Scientist: What is the target?

Colleague: A bacterial RelE/ParE family toxin from a type II toxin-antitoxin system. The site spans helices and neighboring loops, mixing arginines with exposed hydrophobic side chains.

Scientist: The target sequence is MIKSFRDQETQKVFSRQRSRKLPPDIQQVAYRKLRMLSNAQTLADLRIPPANRLEKLAGDRAGQYSIRINDQWRICFEWHDGGAYKVEIVDYH

The starting antibody Fv is VH: QVQLVQSGAEVKKPGASVKVSCKASGYTEEDYDIHWVRQAPGQGLEWMGETLSLYDQNTYNEKFKGKATMTRDTSTSTAYMELSSLRSEDTAVYYCTIMGFFDPESSYWGQGTLVTVSS VL: DIVMTQTPLSLSVTPGQPASISCRSSQSLYYSGTNDSLEWYLQKPGQSPKLLIYKTSNRASGVPDRFSGSGSGTGFTLKISRVEAEDVGVYYCFQSYHIPPTFGGGTKLEIK

Here is the predicted structure of the unmutated complex.
Amino acid sequence: MIKSFRDQETQKVFSRQRSRKLPPDIQQVAYRKLRMLSNAQTLADLRIPPANRLEKLAGDRAGQYSIRINDQWRICFEWHDGGAYKVEIVDYH
Amino acid sequence: QVQLVQSGAEVKKPGASVKVSCKASGYTEEDYDIHWVRQAPGQGLEWMGETLSLYDQNTYNEKFKGKATMTRDTSTSTAYMELSSLRSEDTAVYYCTIMGFFDPESSYWGQGTLVTVSS
Amino acid sequence: DIVMTQTPLSLSVTPGQPASISCRSSQSLYYSGTNDSLEWYLQKPGQSPKLLIYKTSNRASGVPDRFSGSGSGTGFTLKISRVEAEDVGVYYCFQSYHIPPTFGGGTKLEIK
């Protein structure tokens, strides 16, 4: 279950509200990935489908994980207590 | 205006396969989900799965994994659903749809494709 | 899978009278302070389903204001304030928050 969001734009997309700040062509995919994240019971659930490319992040984002929206955009989050925290749609170009 | 046009009715024998097509026209964006919904005769609606046009990603209802294969050809704006190892229980009307998301006007449904499986 | 239970299974209504259809989910659809994934569809005889209500209470484009939706958590209601002959068909609730998305069993509305 998603327990918190890092920003309003990610929360808008999860609430099926259009974001004017995010590219329009990623928002439905982003919602599907957020739905997968919210339905995940364990972190390992997010390895399916393989296109998620679940990754433990390092550096400035140590302690976070990501799943891919596409080759450029990701959903980043912290995982603990069976939930996702500080969920954010991030441009990784 | 958006239209979803499905391929015509099919009659198949048990053990065969069938491929239903769904052509989207009037849609200028390529990043939209196509959902597939089944309705057996005299029964309710059942969600089968979804696929994206740009990312070739599918989510299947577990009930239909191994039975249904959903694909998409972005060059022709056409989605496909193939049903394998057909049984009489697979007799149903199959719909493709773009379900409403941000825009309250955006729920579009194909006309349905009847697949009949009989000896 | 989340079971969506609709009641009644059918109803017969005199034109001009109200109708009410209930939908109960086996698990809460309330998440992050919103009920964003509960929809109502109408399938008229011989037609494809059409969206009536999205996000629990928002009418789709072209849907008359005699249709209204309400609810949260596990209990949802579709109301028709004054039934008309064109409202005949089968009504389905649909949730898309839990995977897999699931429809209710349907409620057939007929004119008395």
């Amino acid at each position: 279950m998603i327990k918190s969001f890092r920003d309003q734009e990610t929360q808008k997309v999860f609430s099926r509200q259009r974001s004017r700040k995010l590219p329009p062509d990623i928002q439905q995919v982003a919602y599907r990935k957020l739905r997968m994240l919210s339905n995940a019971q364990t972190l390992a659930d997010l390895r399916i489908p393989p296109a998620n490319r679940l990754e433990k992040l390092a550096g400035d984002r140590a302690g976070q994980y990501s799943i891919r929206i596409n080759d450029q955009w990701r959903i980043c989050f912290e995982w603990h207590d069976g939930g996702a925290y500080k969920v954010e749609i991030v441009d990784y170009h | 205006q958006v239209q979803l046009v499905q391929s015509g009715a099919e009659v198949k024998k048990p053990g065969a396969s069938v491929k239903v097509s769904c052509k989207a026209s009037g849609y200028t964006e390529e990043d939209y989900d196509i959902h597939w919904v089944r309705q057996a005769p005299g029964q309710g609606l059942e969600w089968m799965g979804e696929t994206l046009s740009l990312y070739d990603q599918n989510t299947y209802n577990e009930k239909f994994k191994g039975k249904a294969t959903m694909t998409r050809d972005t060059s022709t704006s056409t989605a496909y659903m193939e049903l394998s190892s057909l049984r009489s229980e697979d007799t149903a009307v199959y719909y493709c749809t773009i379900m409403g998301f941000f825009d309250p006007e955006s729920s579009y449904w194909g006309q349905g494709t009847l697949v009949t499986v009989s000896s | 899978d989340i079971v969506m239970t609709q009641t009644p299974l059918s109803l017969s209504v005199t034109p001009g009278q109200p109708a009410s259809i209930s939908c109960r989910s086996s698990q809460s659809l309330y998440y992050s302070g919103t009920n964003d994934s509960l929809e109502w569809y109408l399938q008229k005889p011989g037609q494809s389903p059409k969206l009536l209500i999205y996000k629990t209470s928002n009418r789709a484009s072209g849907v008359p204001d005699r249709f209204s939706g309400s609810g949260s958590g596990t209990g949802f209601t579709l109301k028709i304030s004054r039934v008309e002959a064109e409202d005949v068909g089968v009504y389905y609730c649909f949730q898309s928050y839990h995977i897999p998305p699931t429809f209710g069993g349907g409620t057939k509305l007929e004119i008395k």

Colleague: Numbering is sequential along each chain. Antibody residues carry HC or LC, for heavy or light chain; all others are the target's. Every structure and outcome here comes from computation, with nothing measured experimentally.

Scientist: What does HC phenylalanine 101 to glutamate do?

Colleague: This CDR-H3 ring lies against Arg16, Gln28 and Tyr31. The mutation is predicted to destabilize the complex. No reliable pose emerges, but a charge probably cannot replace the ring's packing.

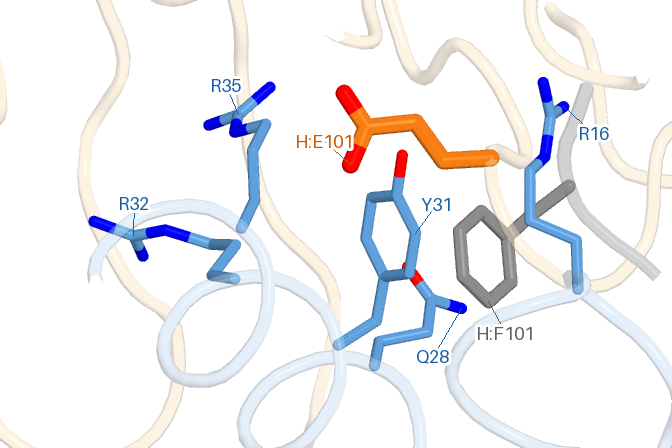
HC phenylalanine 101 to glutamate, overlaid on the earlier pose near Arg16, Gln28 and Tyr31, with the old side chain gray, the new orange and target residues blue. Throughout, dashed lines are the polar contacts of just the one model drawn; only those that persist from model to model count as bonds in the text.

Scientist: And HC aspartate 33 to glutamine with LC tyrosine 31 to leucine?

Colleague: The aspartate grazes Gln28 and Arg32; the tyrosine rests on Phe14. Predicted binding is essentially unchanged, so the starting design remains the current lead. Both replacements keep those contacts, suggesting some tolerance, though a few others disappear.

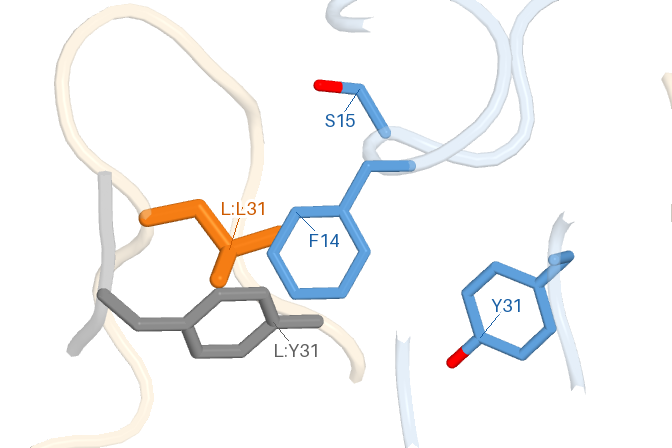
LC tyrosine 31 to leucine, near target Phe14, Ser15 and Tyr31.

Scientist: What about LC serine 37 to tyrosine, serine 96 to glycine and tyrosine 97 to glutamine?

Colleague: LC Ser37 hydrogen-bonds to target Tyr31, and LC Ser96 brushes Arg16, Tyr31 and Arg35. LC Tyr97, in CDR-L3, packs against Phe14 and hydrogen-bonds to Ser38 and, through its backbone, Asn39. Together they give a predicted loss. The pose is uncertain, but reduced hydrophobic cover on Phe14 may contribute.

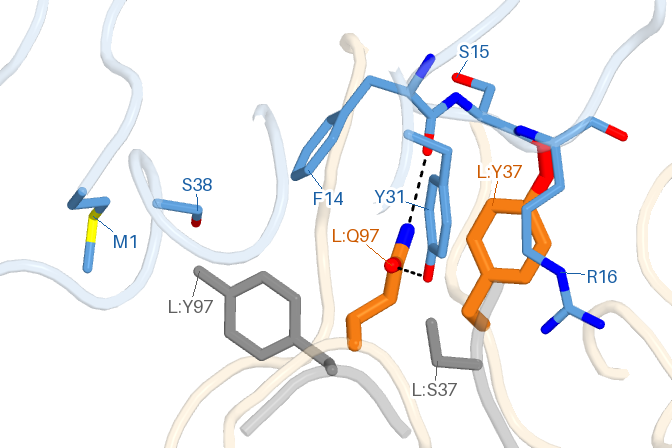
LC tyrosine 97 to glutamine and serine 37 to tyrosine, near target Phe14, Tyr31 and Ser38.

Scientist: LC histidine 98 to glutamine?

Colleague: The histidine only skims Asn39. The variant is expected to be a much weaker binder, without a dependable pose. That slight contact doesn't explain the result.

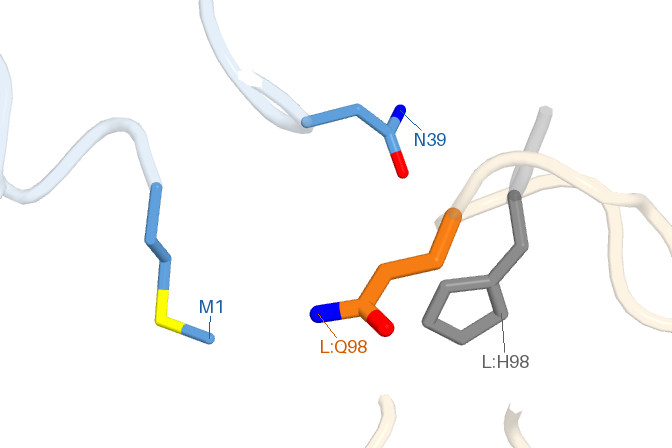
LC histidine 98 to glutamine, near Met1 and Asn39.

Scientist: Suppose we combine HC phenylalanine 102 to asparagine, LC tyrosine 97 to serine and LC proline 101 to glutamine?

Colleague: HC Phe102 nestles against Arg16, Gln17, Arg18 and Gln27, LC Tyr97 covers Phe14, and LC Pro101 grazes Arg35. This step is predicted to bind far more weakly. The pose is unresolved; swapping two rings for small polar groups probably sacrifices packing.

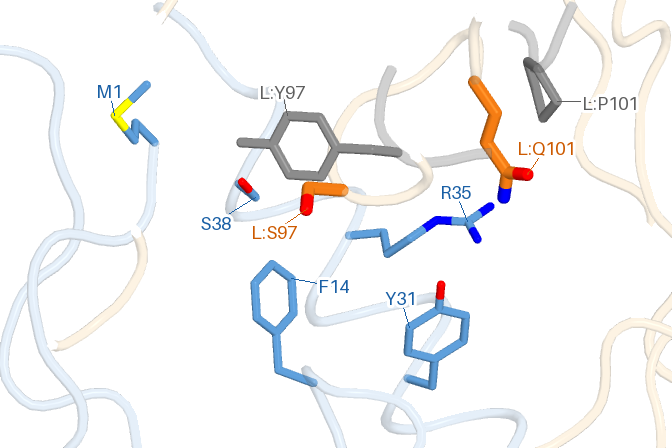
LC tyrosine 97 to serine and proline 101 to glutamine, near Phe14, Arg35 and Ser38.

Scientist: How about LC serine 32 to leucine with LC tyrosine 97 to aspartate?

Colleague: Both original residues touch Phe14. The pair is predicted to destabilize the complex. The geometry is unclear, but a carboxylate seems a poor neighbor for that ring.

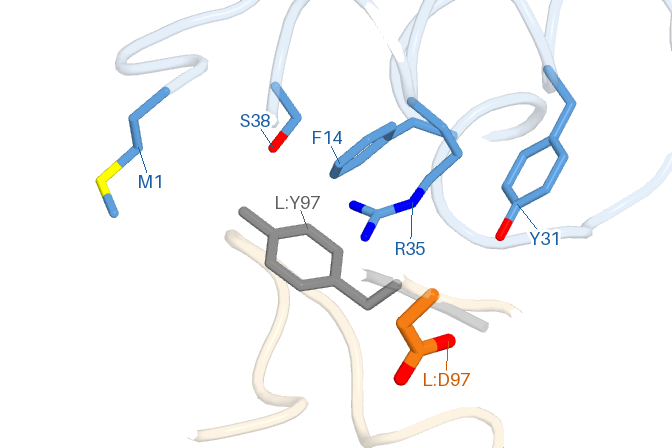
LC tyrosine 97 to aspartate, near Phe14, Arg35 and Ser38.

Scientist: HC phenylalanine 101 to glutamate together with HC phenylalanine 102 to aspartate?

Colleague: Both rings contact Arg16 and nearby residues. The result is a large predicted loss, with no trustworthy pose. Arginine's flat end and long stem also make good packing surfaces, which acids probably serve poorly here.

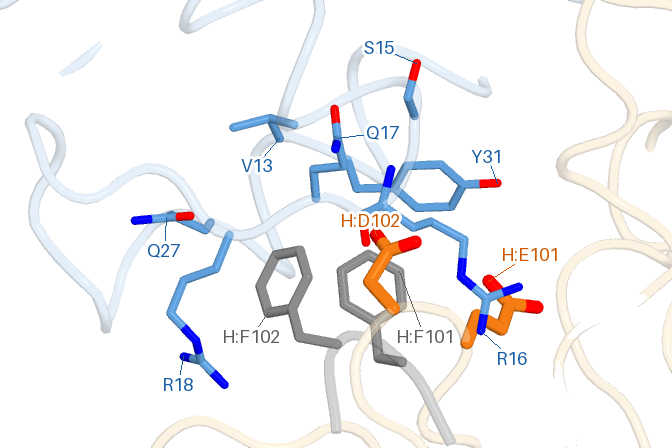
HC phenylalanine 101 to glutamate and phenylalanine 102 to aspartate, overlaid on the earlier pose near Arg16, Arg18 and Gln27.

Scientist: What happens with HC glutamate 50 to tryptophan?

Colleague: This CDR-H2 glutamate forms salt bridges with Arg32 and Arg35. The mutant is expected to be a far weaker binder. Its placement is uncertain, but both arginines presumably lose their countercharge.

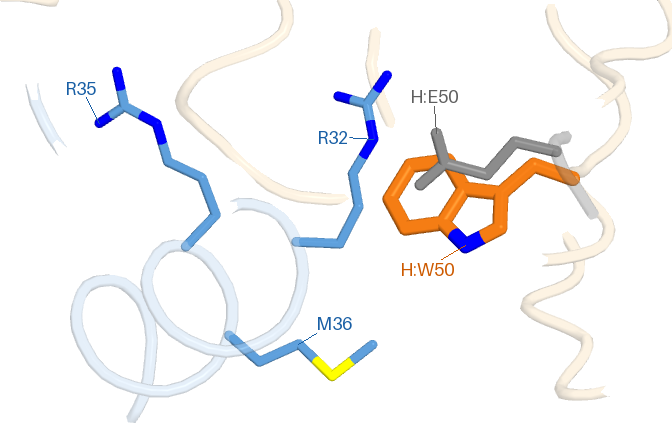
HC glutamate 50 to tryptophan, near Arg32, Arg35 and Met36.

Scientist: And that mutation alongside HC threonine 59 to glutamate and LC isoleucine 99 to glutamate?

Colleague: Besides HC Glu50's salt bridges, HC Thr59 hydrogen-bonds to Arg32, and LC Ile99 leans on Arg35, Met36 and Asn39. The trio is predicted to bind more weakly than the current lead. No pose is convincing; the added acids apparently cannot fully replace the original one.

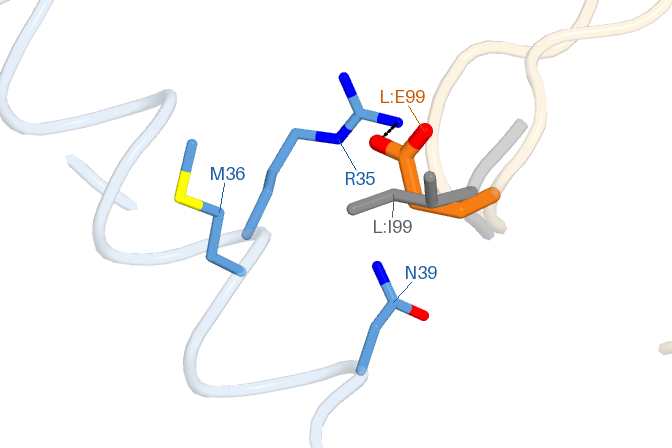
LC isoleucine 99 to glutamate, near Arg35, Met36 and Asn39.

Scientist: HC glycine 100 to threonine, HC phenylalanine 102 to valine and LC glutamate 39 to threonine?

Colleague: All three meet Arg16, through a backbone hydrogen bond, packing and a salt bridge, respectively. The step is predicted to destabilize the complex severely. The pose is unreliable, but dismantling this arginine's surroundings is a plausible cause.

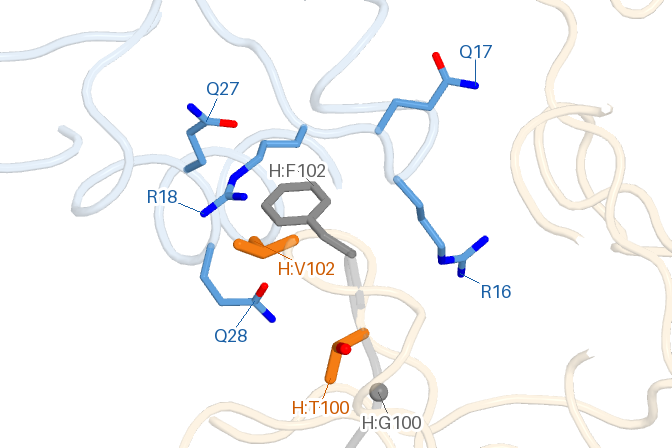
HC phenylalanine 102 to valine and glycine 100 to threonine, near Arg16, Gln17 and Arg18.

Scientist: What of HC glutamate 50 to leucine?

Colleague: Again, the glutamate pairs with Arg32 and Arg35. There is a large predicted loss and no credible pose. Leucine is much smaller than tryptophan, so missing charge is a likelier explanation than bulk.

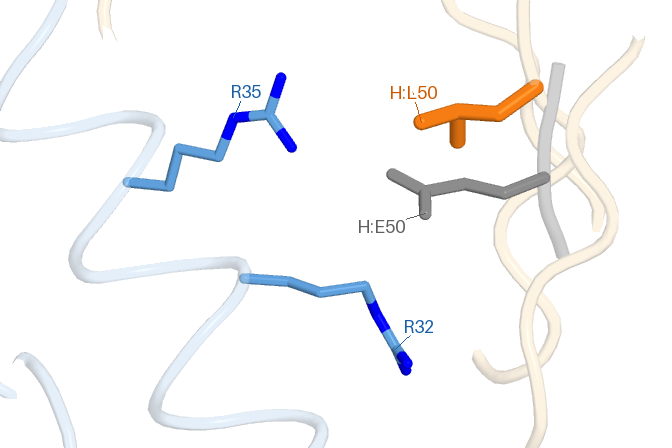
HC glutamate 50 to leucine, near Arg32 and Arg35.

Scientist: HC tyrosine 32 to leucine, glutamate 50 to serine and phenylalanine 102 to tyrosine?

Colleague: The tyrosine brushes Gln28, the glutamate holds both arginines, and the phenylalanine lies along Arg16 to Arg18. This design is expected to be a much weaker binder. Its pose is doubtful, and lost salt bridges could suffice, leaving the other mutations' effects unknown.

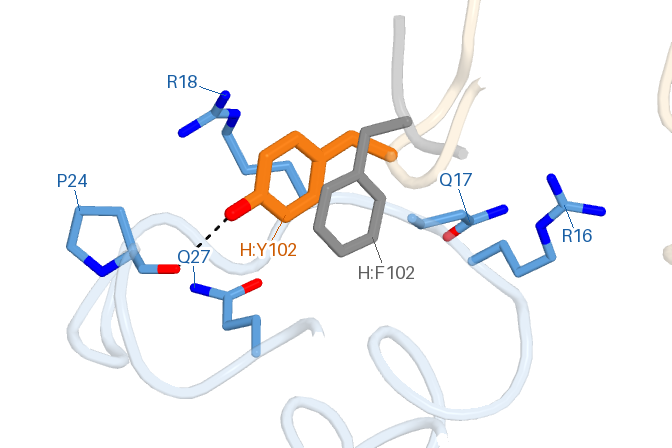
HC phenylalanine 102 to tyrosine, near Arg16, Arg18 and Gln27.

Scientist: And LC tyrosine 97 to aspartate alone?

Colleague: The tyrosine contacts Phe14, Ser38 and Asn39. Replacing it gives a predicted loss. Though the pose is unsettled, this isolates the mutation and suggests Phe14 prefers a nonpolar neighbor.

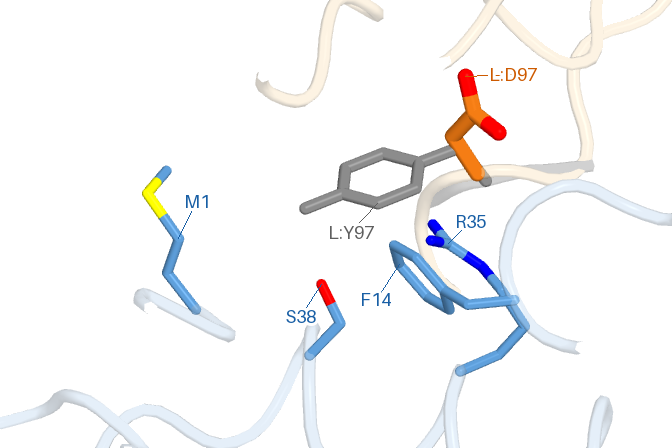
LC tyrosine 97 to aspartate, near Phe14, Arg35 and Ser38.

Scientist: What does HC glutamine 57 to leucine do?

Colleague: This CDR-H2 glutamine hydrogen-bonds to Lys33, touches Ala51 and bonds to Arg32 through its backbone. The variant is predicted to bind more tightly and becomes the current lead. Leucine keeps the backbone bond and packs against Arg32, Lys33, Met36 and Pro49. Burying that surface probably outweighs the lost Lys33 bond and contacts lost elsewhere with Asp25 and Ser38.

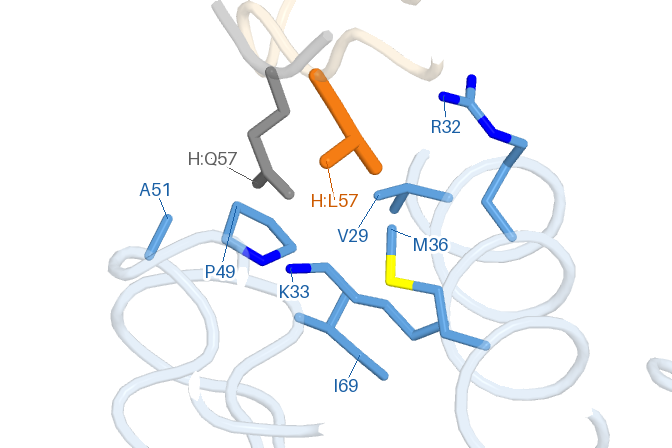
HC glutamine 57 to leucine, near Arg32, Lys33, Met36 and Pro49.

Scientist: LC tyrosine 31 to glutamine with LC serine 37 to phenylalanine?

Colleague: In the current lead, this CDR-L1 tyrosine rests on Met1 and Phe14, while the serine just reaches Arg16. The pair is predicted to stabilize the complex, and both carry forward. LC Gln31 makes only light contact, LC Phe37 packs against target Tyr31, and LC Tyr97 regains its Ser38 bond. The new aromatic contact may help, but neither mutation is isolated.

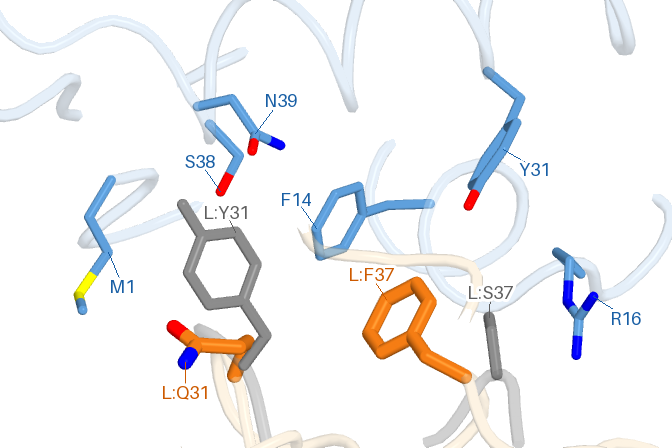
LC tyrosine 31 to glutamine and serine 37 to phenylalanine, near target Met1, Phe14 and Tyr31.

Scientist: HC phenylalanine 101 to leucine and LC isoleucine 99 to proline?

Colleague: The ring sits against Arg16, Gln28 and Tyr31; the isoleucine touches Asn39 and bonds to it through its backbone. The combination is predicted to bind much more weakly. There is no firm pose, but leucine lacks a flat face and proline a backbone NH, and either could matter.

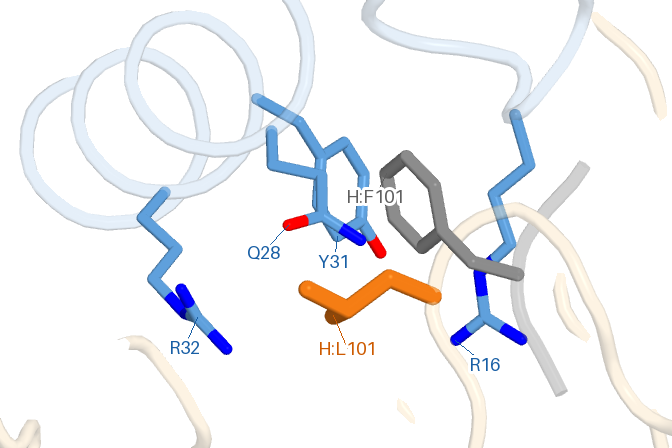
HC phenylalanine 101 to leucine, near Arg16, Gln28 and Tyr31.

Scientist: How about HC leucine 52 to phenylalanine with LC glutamine 31 to glutamate?

Colleague: The leucine packs against Val29, and the glutamine grazes Met1 and Phe14. This brings a large predicted loss. The ring meets Gln28 and Arg32 instead, and the glutamate only brushes Phe14. HC Leu57 loses its Arg32 packing, and LC Ser32 its hold on Ile2 and Phe5. Crowding or misplaced charge may be responsible.

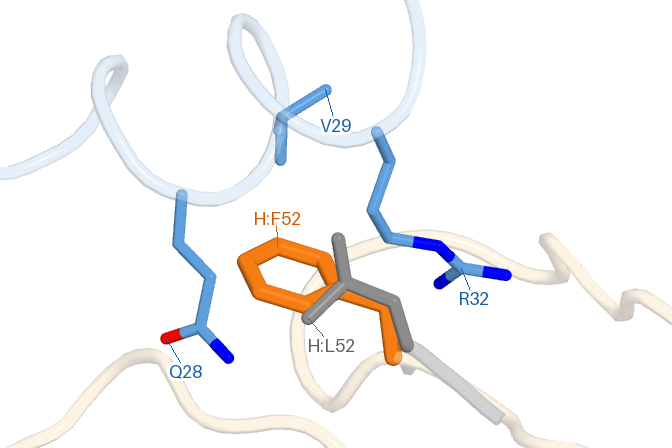
HC leucine 52 to phenylalanine, near Gln28, Val29 and Arg32.

Scientist: HC asparagine 58 to threonine, LC threonine 34 to valine and LC tyrosine 97 to leucine?

Colleague: The asparagine skims Arg32, the threonine touches Phe14, and the tyrosine contacts Phe14, Ser38 and Asn39. This design is expected to be a much stronger binder and becomes the current lead. HC Thr58 stays peripheral, LC Val34 packs against Phe14 and Ser15, and LC Leu97 keeps Phe14 and the Asn39 backbone bond. LC Gln31 and LC Ser32 gain bonds to the backbone of Ile2 and Lys3, respectively, while LC Phe37 leaves target Tyr31. A snugger nonpolar fit around Phe14 may explain it, though no single mutation can be credited.

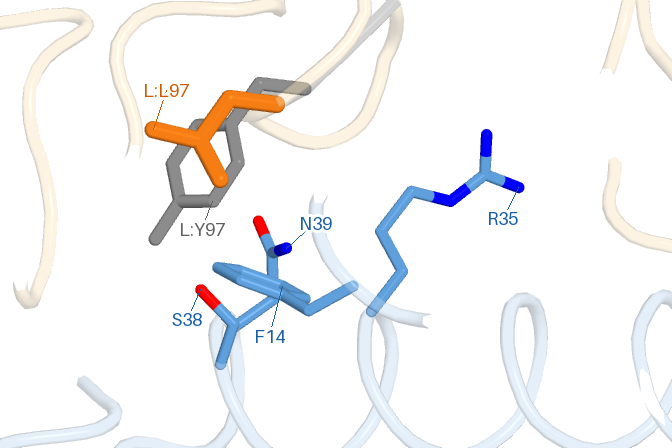
LC tyrosine 97 to leucine, near Phe14, Ser38 and Asn39.

Scientist: Which design is best overall?

Colleague: That one, with a confidently modelled interface and a large predicted gain over the start. It carries HC Leu57, HC Thr58, LC Gln31, LC Val34, LC Phe37 and LC Leu97.

Its sequence is VH: QVQLVQSGAEVKKPGASVKVSCKASGYTEEDYDIHWVRQAPGQGLEWMGETLSLYDLTTYNEKFKGKATMTRDTSTSTAYMELSSLRSEDTAVYYCTIMGFFDPESSYWGQGTLVTVSS VL: DIVMTQTPLSLSVTPGQPASISCRSSQSLYQSGVNDFLEWYLQKPGQSPKLLIYKTSNRASGVPDRFSGSGSGTGFTLKISRVEAEDVGVYYCFQSLHIPPTFGGGTKLEIK

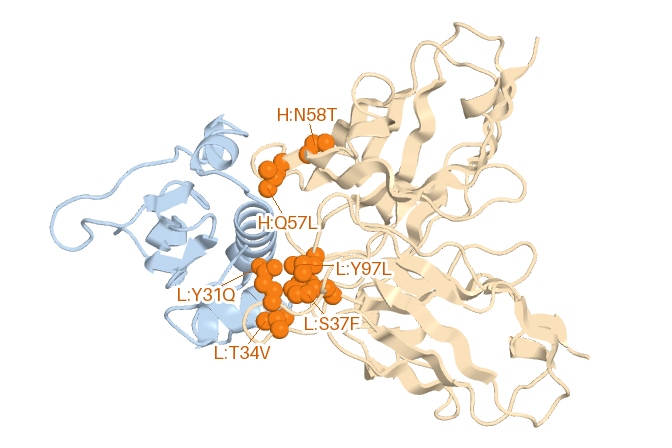
The final complex, with the target pale blue, the binder pale orange and changed side chains as orange spheres.

Scientist: So what does this target want?

Colleague: The predictions favor an acid at HC 50 facing Arg32 and Arg35, and phenylalanines at HC 101 and 102 around Arg16, with LC Glu39 supplying the countercharge. They favor leucine at HC 57 beside Met36 and, with less certainty, nonpolar residues at LC 34, 37 and 97 around Phe14, with LC Gln31 and LC Ser32 bonding to the target's N-terminal backbone. They argue against neutralizing HC Glu50, replacing the CDR-H3 rings with acids, putting small polar or charged residues at LC 97, or changing LC His98 to glutamine.